# Reading a nanobody's interface with ALG13

The surface this nanobody covers is a short strand flanked by helices and loops, where exposed tyrosines and leucines lie among charged side chains. It belongs to ALG13, a UDP-N-acetylglucosamine transferase subunit from Hymenoptera. All structures and outcomes here are computed predictions, untested by experiment.

Target sequence: MTLIKKKIFVTVGTTKFDELIKTVLSSEVLEILSSKGYNEIILQIGKTLFIPNCTPRYGFVNIEYFNLNANITKYIENTDLIISHAGAGSILDASENKKDLIVVANQSLMDNHQLELAEELYKNKHLYYCTCETLLNTIQTMNFAELKPFVNYKSKHIAKLIDKIMGFSF

Starting nanobody: DVQLVESGGGLVQPGGSLRLSCVASGFRIRSYFTGWVRQAPGKGLEWVSEIGLSGKAYYADSVKGRFAISRDNAKNTLYLQMNRLKPEDTAVYYCARGEPTKPEFTYAGQGTQVTVSS

Predicted structure:
């Protein structure tokens, strides 16, 4: 019997985060994701010269990538799991669409404001938040049924943090 | 194996200071939430402070402004600077780490005793 399989969208936005792309496409990560019912993955790899290996493997029948696209909302709407860099736009889009969301911090970057948003949402049990080093463990132990829906207008602190990141100020 | 080894406790008078250290092995502290919990005699565990993946520090209201958490990623070591100590701060202090999918701590060391008395 074949169950309906789930899809993954990976995004680094317009940034370069090759470590995330390589980590997600590793044999260990693909195998555990496949065991959890995923068999398709689409990756937005951002501004990079890296070309990922898209050969179907480890239970994945479709692996695709693109560099940049002005409209990623349809990818978010059409997948079941979002694995995203700490971009506020991607986090908000996935949350508003009530998608399972893992945020992966790029620890080589110096800007902590977007990390603060992910960290706050994680502490409030709205998403999972990790690094490339801990992504495999996060996937192994995650349970999205234990998380709470996020509605950004209900938290004044989070709304102020979002406004700060998006360039709005009071 | 995950290990956390605390040091730096001792006897100190009220108003004094101590600096606790915690050497971690088996994982990189930069990739996990880590922090300090304490247990006063006859009481349950109390969360004291933690430092997140971003390096942002968090404190319990009872220690805010008096304690400062920090880390040295190169030495894989977590610190707690404790100033203006009060008798109420007397406890065994444990260095702690969470799991990747839980904000709560699930690993702790053996602890170091801090005693604040005249």
């Amino acid at each position: 019997m074949t169950l309906i399989k789930k899809k993954i969208f990976v995004t680094v936005g317009t940034t370069k985060f090759d470590e995330l792309i390589k980590t997600v496409l590793s044999s260990e990560v693909l195998e555990i994701l496949s065991s959890k019912g995923y068999n398709e993955i689409i990756l937005q790899i951002g501004k990079t010269l890296f070309i990922p290996n898209c050969t179907p493997r480890y239970g994945f029948v479709n692996i695709e990538y693109f560099n940049l696209n002005a409209n990623i909302t349809k990818y978010i709407e059409n997948t079941d799991l979002i694995i995203s860099h700490a971009g506020a736009g991607s986090i908000l889009d996935a949350s508003e669409n009530k998608k399972d969301l893992i945020v992966v911090a790029n620890q080589s970057l110096m800007d902590n404001h977007q990390l603060e948003l992910a960290e706050e949402l994680y502490k409030n049990k709205h998403l999972y938040y990790c690094t490339c080093e801990t992504l495999l463990n996060t996937i192994q132990t995650m349970n999205f049924a234990e998380l709470k829906p996020f509605v950004n207008y209900k938290s004044k602190h989070i709304a102020k943090l979002i406004d700060k990141i998006m360039g709005f100020s009071f | 194996d995950v290990q956390l080894v605390e040091s730096g406790g001792g006897l100190v008078q009220p108003g004094g200071s101590l600096r606790l250290s915690c050497v971690a092995s088996g994982f990189r502290i930069r990739s996990y939430f880590t922090g300090w919990v304490r247990q006063a005699p006859g009481k349950g565990l109390e969360w004291v402070s933690e430092i997140g993946l971003s390096g942002k520090a968090y404190y319990a209201d009872s220690v805010k402004g008096r304690f400062a958490i920090s880390r040295d990623n190169a030495k894989n070591t977590l610190y707690l600077q404790m100033n203006r100590l009060k008798p109420e701060d007397t406890a065994v202090y444990y260095c702690a780490r969470g799991e990747p999918t839980k904000p709560e701590f699930t690993y702790a060391g053996q602890g170091t005793q801090v005693t604040v008395s005249s």

Numbering is sequential along each chain, with no antibody scheme. Residues mentioned from 28 to 103 are the binder's, and all others are the target's. Each round edits the template, the best design so far.

## The central strand and neighbouring helix

What does Gly52→Ala/Leu53→Val/Pro103→Ala do? Gly52 grazes the target's Glu119, Leu53 lies along Tyr129, Cys130 and Thr131, and Pro103 rests on Tyr122.

The modelled interaction gets weaker. Ala52 adds nothing, Val53 trades Cys130 for Gln107, and Ala103 leaves Tyr122, while Tyr58 loses its hydrogen bond to Glu119. The smaller side chains at 53 and 103 may cover the surface less well.

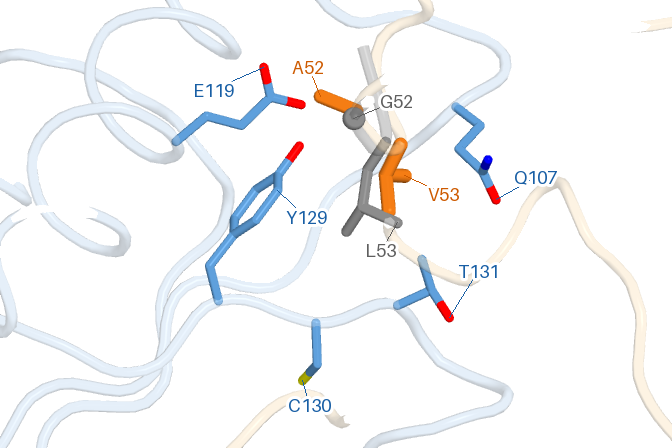
Leu53→Val/Gly52→Ala near Glu119 and Tyr129, with old side chains gray, new ones orange and target residues blue. These views use one predicted model apiece and draw its polar contacts as dashes; the text goes by what most predictions agree on, which may be fewer bonds.

How does Phe33→Leu/Ser54→Gly fare? Phe33 meets Glu119, Tyr122 and Tyr129, while Ser54 touches Leu115 and hydrogen-bonds to Glu119.

Predicted binding is about the same, so the template stays. Leu33 keeps only Tyr122 and Gly54 merely skims the target, suggesting that the lost contacts are dispensable or offset elsewhere.

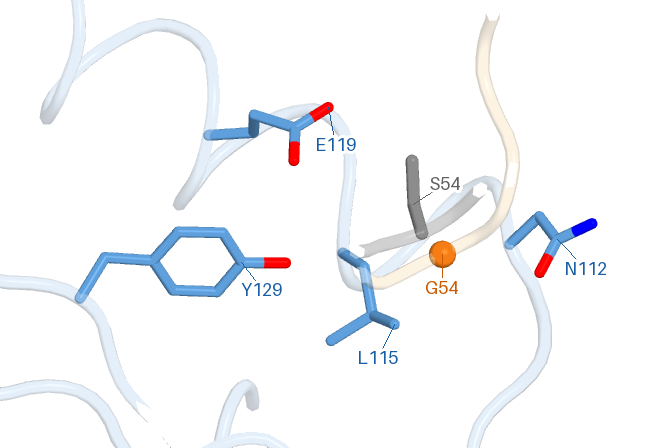
Ser54→Gly beside target Leu115 and Glu119.

What about Lys56→His, where the lysine only brushes Glu116 and Glu119?

The modelled interaction holds level, and the edit is not kept. His56 settles against Glu116 and Arg30 adds a hydrogen bond to Gln107, apparently to little benefit.

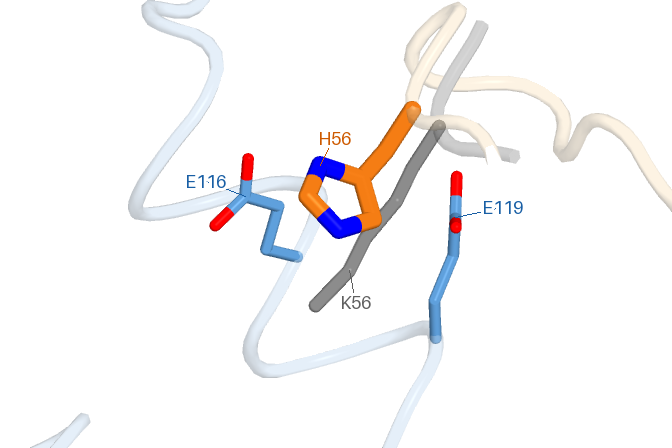
Lys56→His facing target Glu116 and Glu119.

## Along the strand to Glu133

What follows from Ser31→Ala/Tyr32→Ser? Ser31 sits against Thr131 and hydrogen-bonds to Glu133, and Tyr32 leans on Thr134.

The modelled interaction becomes much weaker, and the nanobody can no longer be placed reliably. Removing a hydrogen-bonding group and an aromatic ring together may unseat this loop.

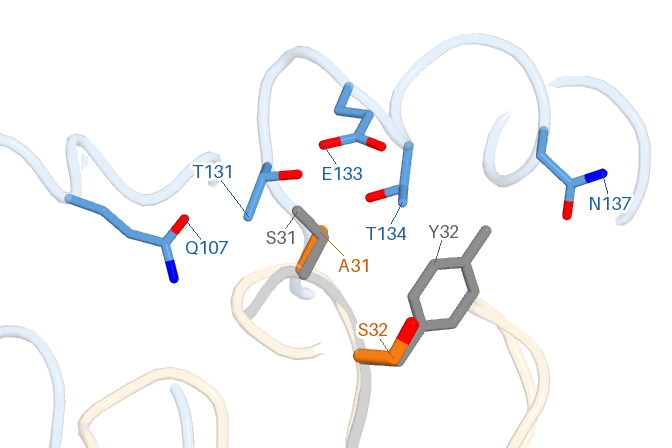
Ser31→Ala/Tyr32→Ser near target Thr131, Glu133 and Thr134.

And Ser31→Ala/Leu53→Asn, which changes that serine along with the leucine lying across Tyr129 to Thr131?

The result is a weaker modelled interaction. Ala31 touches Glu133 but has no hydroxyl to bond with it. Asn53 keeps Tyr129 and gains a backbone hydrogen bond with Glu119, yet leaves Cys130 and Thr131. Either edit could be responsible.

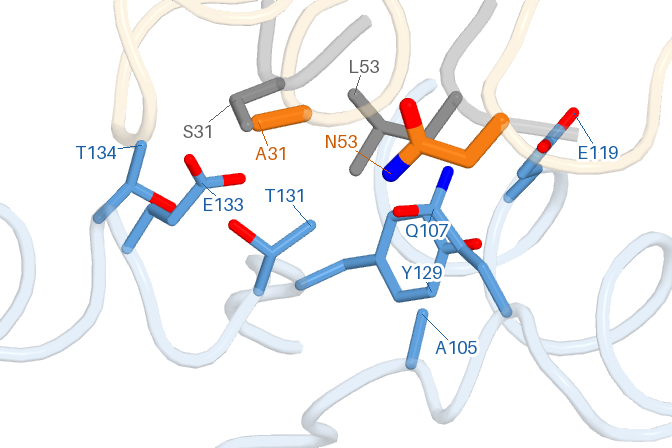
Leu53→Asn/Ser31→Ala around target Tyr129, Thr131 and Glu133.

What happens with Arg30→Gln/Leu53→Tyr? Arg30 has a backbone hydrogen bond with Gln107, and Leu53 covers the end of the strand.

The modelled interaction gets stronger, and this design becomes the template. Gln30 preserves the backbone bond. Tyr53 keeps the leucine's contacts, reaches Ala105 and Gln107, and hydrogen-bonds to the backbone of Tyr129. Ser31 gains a backbone bond with Thr131, though Ser54 loses its bonds to Glu119. The tyrosine's broad ring and polar tip are the likelier cause, but this round does not separate the edits.

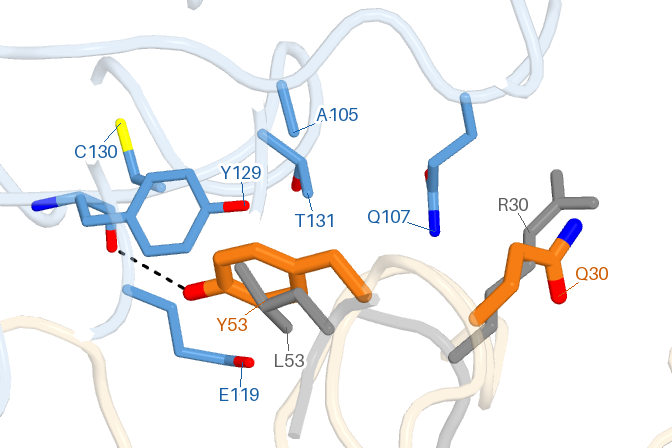
Leu53→Tyr/Arg30→Gln among target Ala105, Gln107 and Tyr129.

How does Tyr53→Met compare, replacing the ring that spans from Ala105 to the strand?

It weakens the modelled interaction. Met53 still meets Tyr129 and Cys130, but loses Ala105, Gln107, Thr131 and the hydrogen bond to Tyr129. This lone edit shows that the tyrosine matters, probably because a flexible, nonpolar chain supplies neither its flat face nor its hydroxyl.

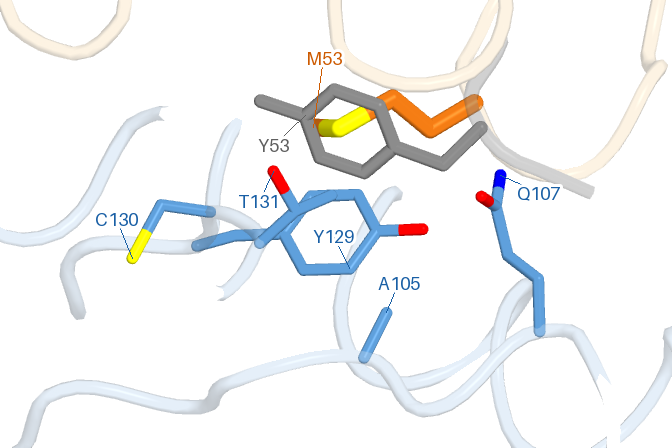
Tyr53→Met against target Gln107, Tyr129 and Cys130.

What comes of Gln30→Ser/Tyr53→Leu/Pro100→His? Gln30 bonds with Gln107, Tyr53 bridges loop and strand, and Pro100 rests on Cys130 and Thr134.

The modelled interaction is far weaker. Ser30 retains the backbone bond, and His100 adds hydrogen bonds to Tyr129 and Thr134. However, Leu53 cannot make the tyrosine's bond to Tyr129, and Ser31 fits less closely against Thr131 and Glu133. Losing proline's rigidity may compound the loss of the tyrosine.

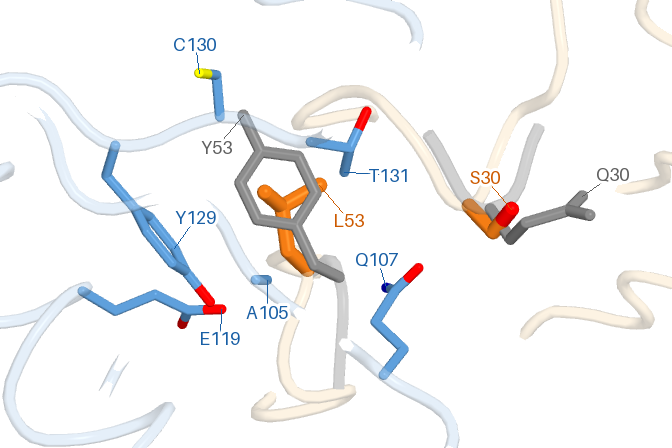
Tyr53→Leu/Gln30→Ser near target Gln107 and Tyr129.

## The charged edges and the Leu115 patch

Where does Arg28→Lys/Ser31→Gly/Ser54→Asp lead? Arg28 forms a salt bridge with Glu133, Ser31 bonds with Thr131 and Glu133, and Ser54 touches Leu115.

It leads to a much weaker modelled interaction, with no dependable arrangement of the two chains. Both partners of Glu133 change at once, and aspartate brings negative charge near Glu119, so several causes are plausible.

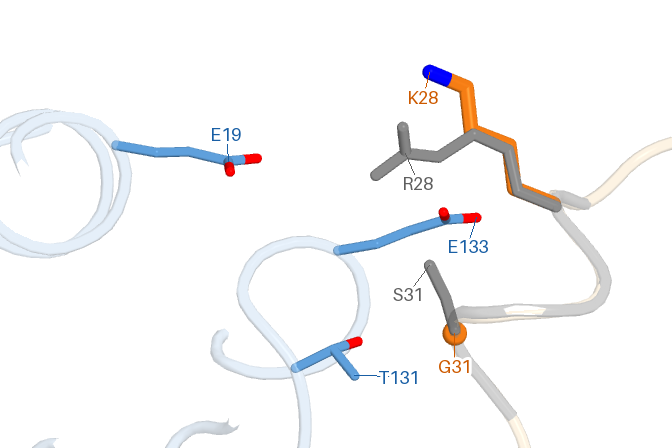
Ser31→Gly/Arg28→Lys laid onto the template's pose, near target Thr131 and Glu133.

What is the effect of Arg28→Gly/Pro100→Leu? The arginine pairs with Glu133, while the proline contacts Cys130 and Thr134 and has a backbone bond with Tyr122.

Predicted binding weakens sharply, leaving the complex too uncertain to read. Glycine removes the charge and leucine may reshape the loop at 100, but their shares are unknown.

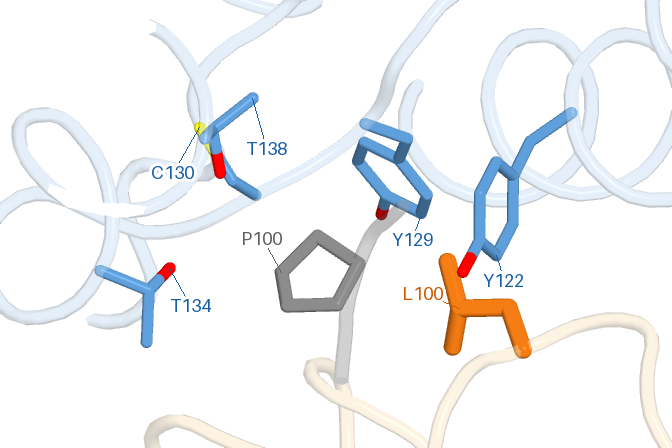
Pro100→Leu laid onto the template's pose, by target Tyr122, Cys130 and Thr134.

How about Arg28→Lys/Tyr53→Leu, at the Glu133 salt bridge and the ring covering the strand?

Here the modelled interaction gets weaker. Lys28 touches Glu133 without a salt bridge, and Leu53 gives up Ala105, Thr131 and the bond to Tyr129. Lysine may lack arginine's geometry, though losing the tyrosine could account for the result alone.

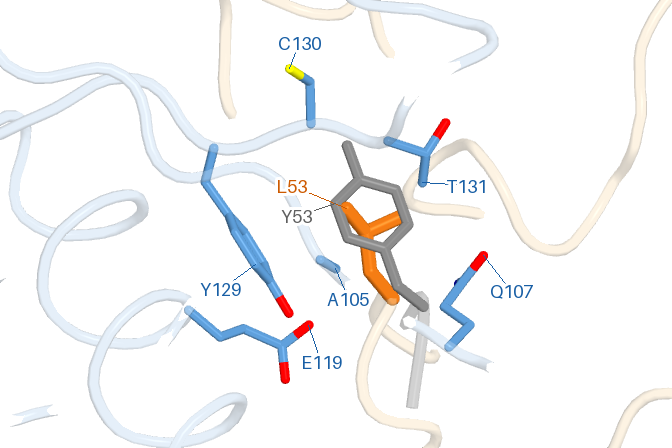
Tyr53→Leu beside target Ala105, Tyr129 and Thr131.

What does Ser54→Thr change, adding a methyl group to a residue that touches Leu115?

The modelled interaction weakens. Thr54 still meets Leu115, but Ser31 loses contacts with Thr131 and Pro100 leaves Cys130, despite gains at Lys56 and Pro103. The branched side chain may shift how the binder sits.

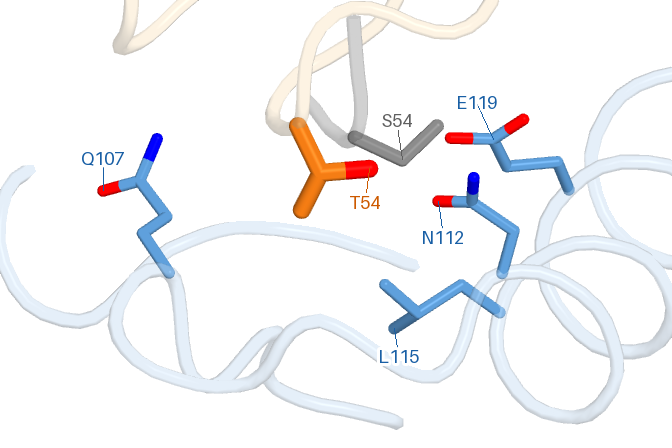
Ser54→Thr near target Asn112, Leu115 and Glu119.

What results from Arg28→Gly/Glu50→Ala/Ser54→Gly? Arg28 and Glu50 form salt bridges with Glu133 and Lys123 respectively, and Ser54 lies on Leu115.

A far weaker modelled interaction follows, without a trustworthy placement. Gly54 is tolerated alongside Leu33 in the starting design, so suspicion falls mainly on removing both charge pairs.

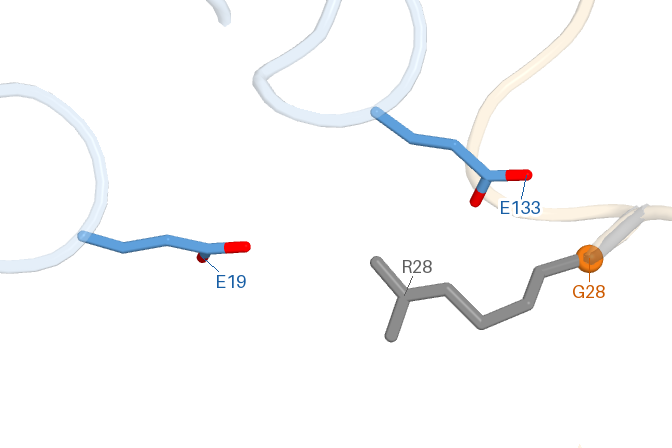
Arg28→Gly laid onto the template's pose, with target Glu19 and Glu133.

And Ser54→Gln, which puts a longer polar chain at the Leu115 contact?

The modelled interaction comes out weaker. Gln54 keeps Leu115 and hydrogen-bonds to the backbone of Asn106, but Ser31 loses its hold on Thr131 and Tyr58 no longer leans on Glu119. As with threonine, the cost seems to arise elsewhere in the interface.

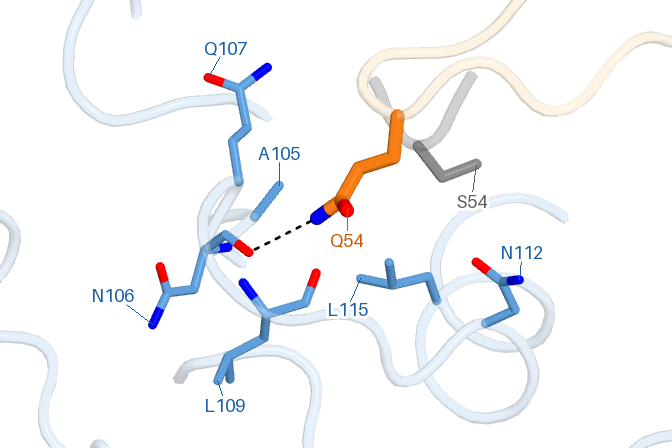
Ser54→Gln beside target Asn106 and Leu115.

## Around Tyr122 and across the interface

What does Pro103→Phe bring, given that the proline has no steady contact in this template?

The modelled interaction grows stronger, and the edit joins the template. Phe103 lies against Tyr122, Lys125, Tyr128 and Leu147, while Lys56 now meets Glu116. The ring probably buries a nonpolar patch made of the tyrosines, the leucine and the hydrocarbon stem of Lys125.

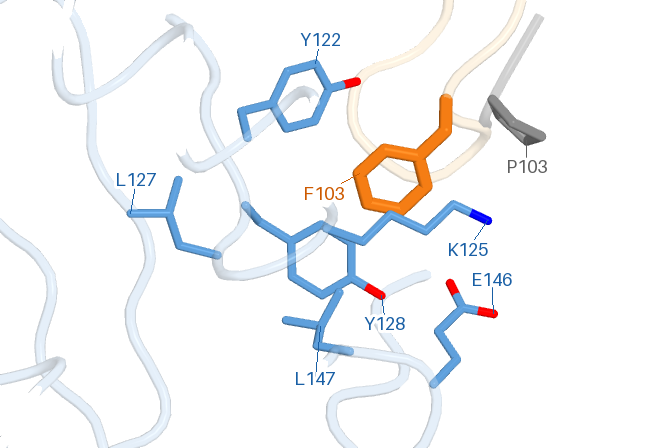
Pro103→Phe among target Tyr122, Lys125, Tyr128 and Leu147.

How does Ser31→Asn/Ser54→Met/Lys56→Leu turn out? Ser31 bonds with Thr131 and Glu133, Ser54 touches Leu115, and Lys56 touches Glu116.

It strengthens the modelled interaction, and all three edits carry forward. Asn31 hydrogen-bonds to both Thr131 and Glu133. Met54 spreads over Ala105, Asn106, Gln107 and Leu115, and Leu56 over Leu115, Glu116 and Glu119. Nonpolar cover around Leu115 plausibly helps, though no edit can be credited alone.

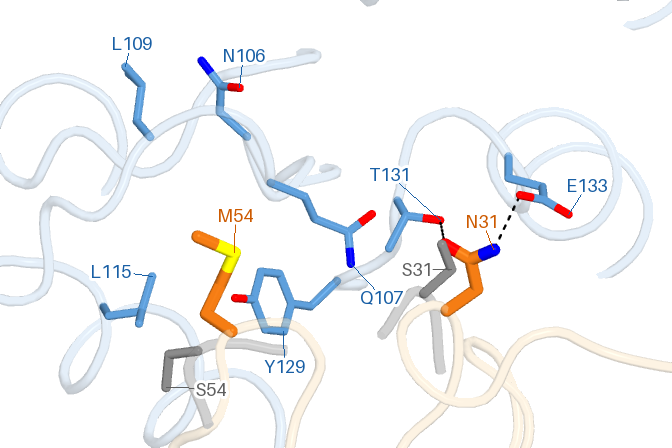
Ser54→Met/Ser31→Asn with target Gln107, Leu115, Thr131 and Glu133.

What about Gln30→His, at the backbone hydrogen bond with Gln107?

Predicted binding is essentially unchanged, and the template keeps glutamine. His30 makes the same bond, as arginine and serine do, so the side chain seems to matter little. Arg28 loses its salt bridge and Asn31 its hydrogen bond to Glu133 at no evident cost, which the contacts do not explain.

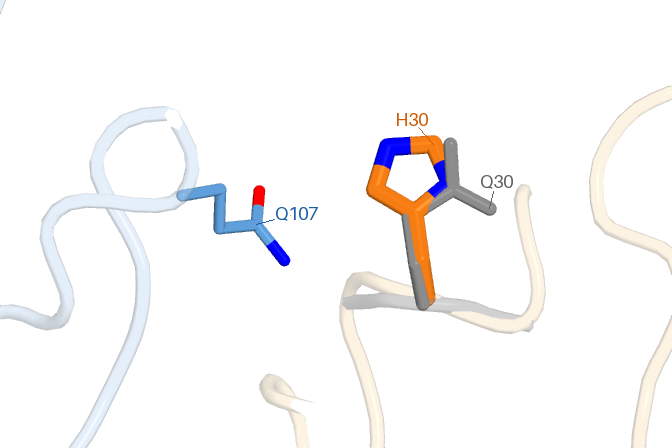
Gln30→His next to target Gln107.

What happens with Asn31→Gly/Phe103→Tyr? Asn31 bonds to Thr131 and Glu133, and Phe103 covers the patch around Tyr122 and Tyr128.

The modelled interaction gets much weaker. Gly31 hardly reaches the target, while Tyr103 keeps most of its patch, losing Tyr128 but bonding to the backbone of Leu127. Position 31 looks the likelier cause, although the added hydroxyl at 103 may contribute.

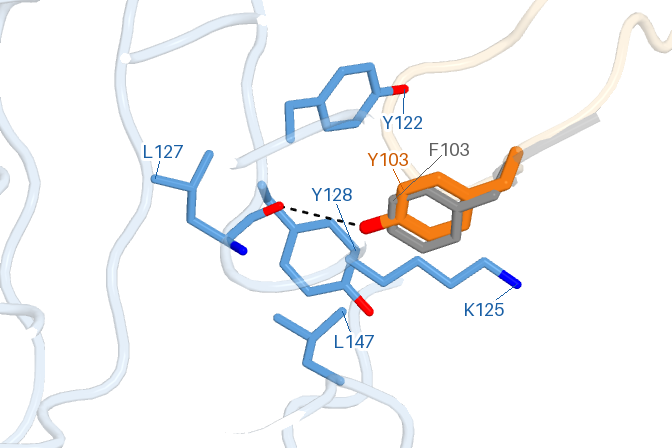
Phe103→Tyr near target Tyr122, Leu127 and Tyr128.

## The whole interface

The best design carries Arg30→Gln/Ser31→Asn/Leu53→Tyr/Ser54→Met/Lys56→Leu/Pro103→Phe. Its modelled interaction is far stronger than the starting nanobody's, and its interface is predicted with confidence.

Final sequence: DVQLVESGGGLVQPGGSLRLSCVASGFRIQNYFTGWVRQAPGKGLEWVSEIGYMGLAYYADSVKGRFAISRDNAKNTLYLQMNRLKPEDTAVYYCARGEPTKFEFTYAGQGTQVTVSS

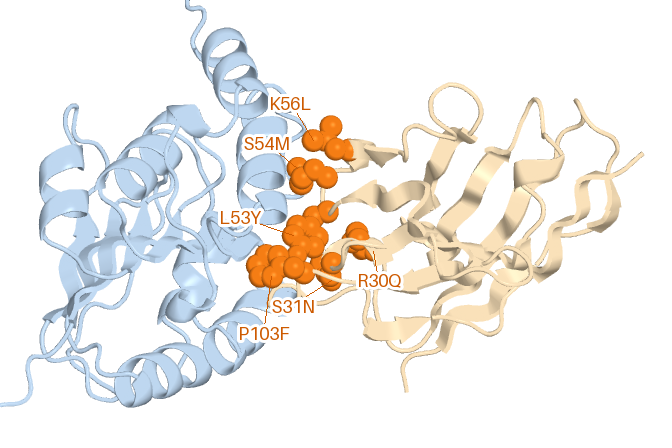
The final complex, with the target pale blue, the binder pale orange and side chains that differ from the start as orange spheres.

The predictions most clearly favor two aromatic anchors, each supported by a single-edit comparison. Tyrosine at 53 covers the strand and bonds to the backbone of Tyr129, while phenylalanine at 103 fills the patch formed by Tyr122, Tyr128 and Leu147.

On the less direct evidence of combined edits, they favor a small hydrogen-bonding residue at 31, asparagine or serine, and nonpolar methionine and leucine at 54 and 56 around Leu115. They also favor keeping Arg28 and Glu50 opposite their charged partners, along with Tyr32 and Pro100. Position 30 appears tolerant.

The choices to avoid are threonine or glutamine at 54, nonaromatic residues at 53 and, judging from combined edits, glycine or alanine at 31. In these models, a new hydrogen bond is a poor trade when it comes with a looser fit around Thr131.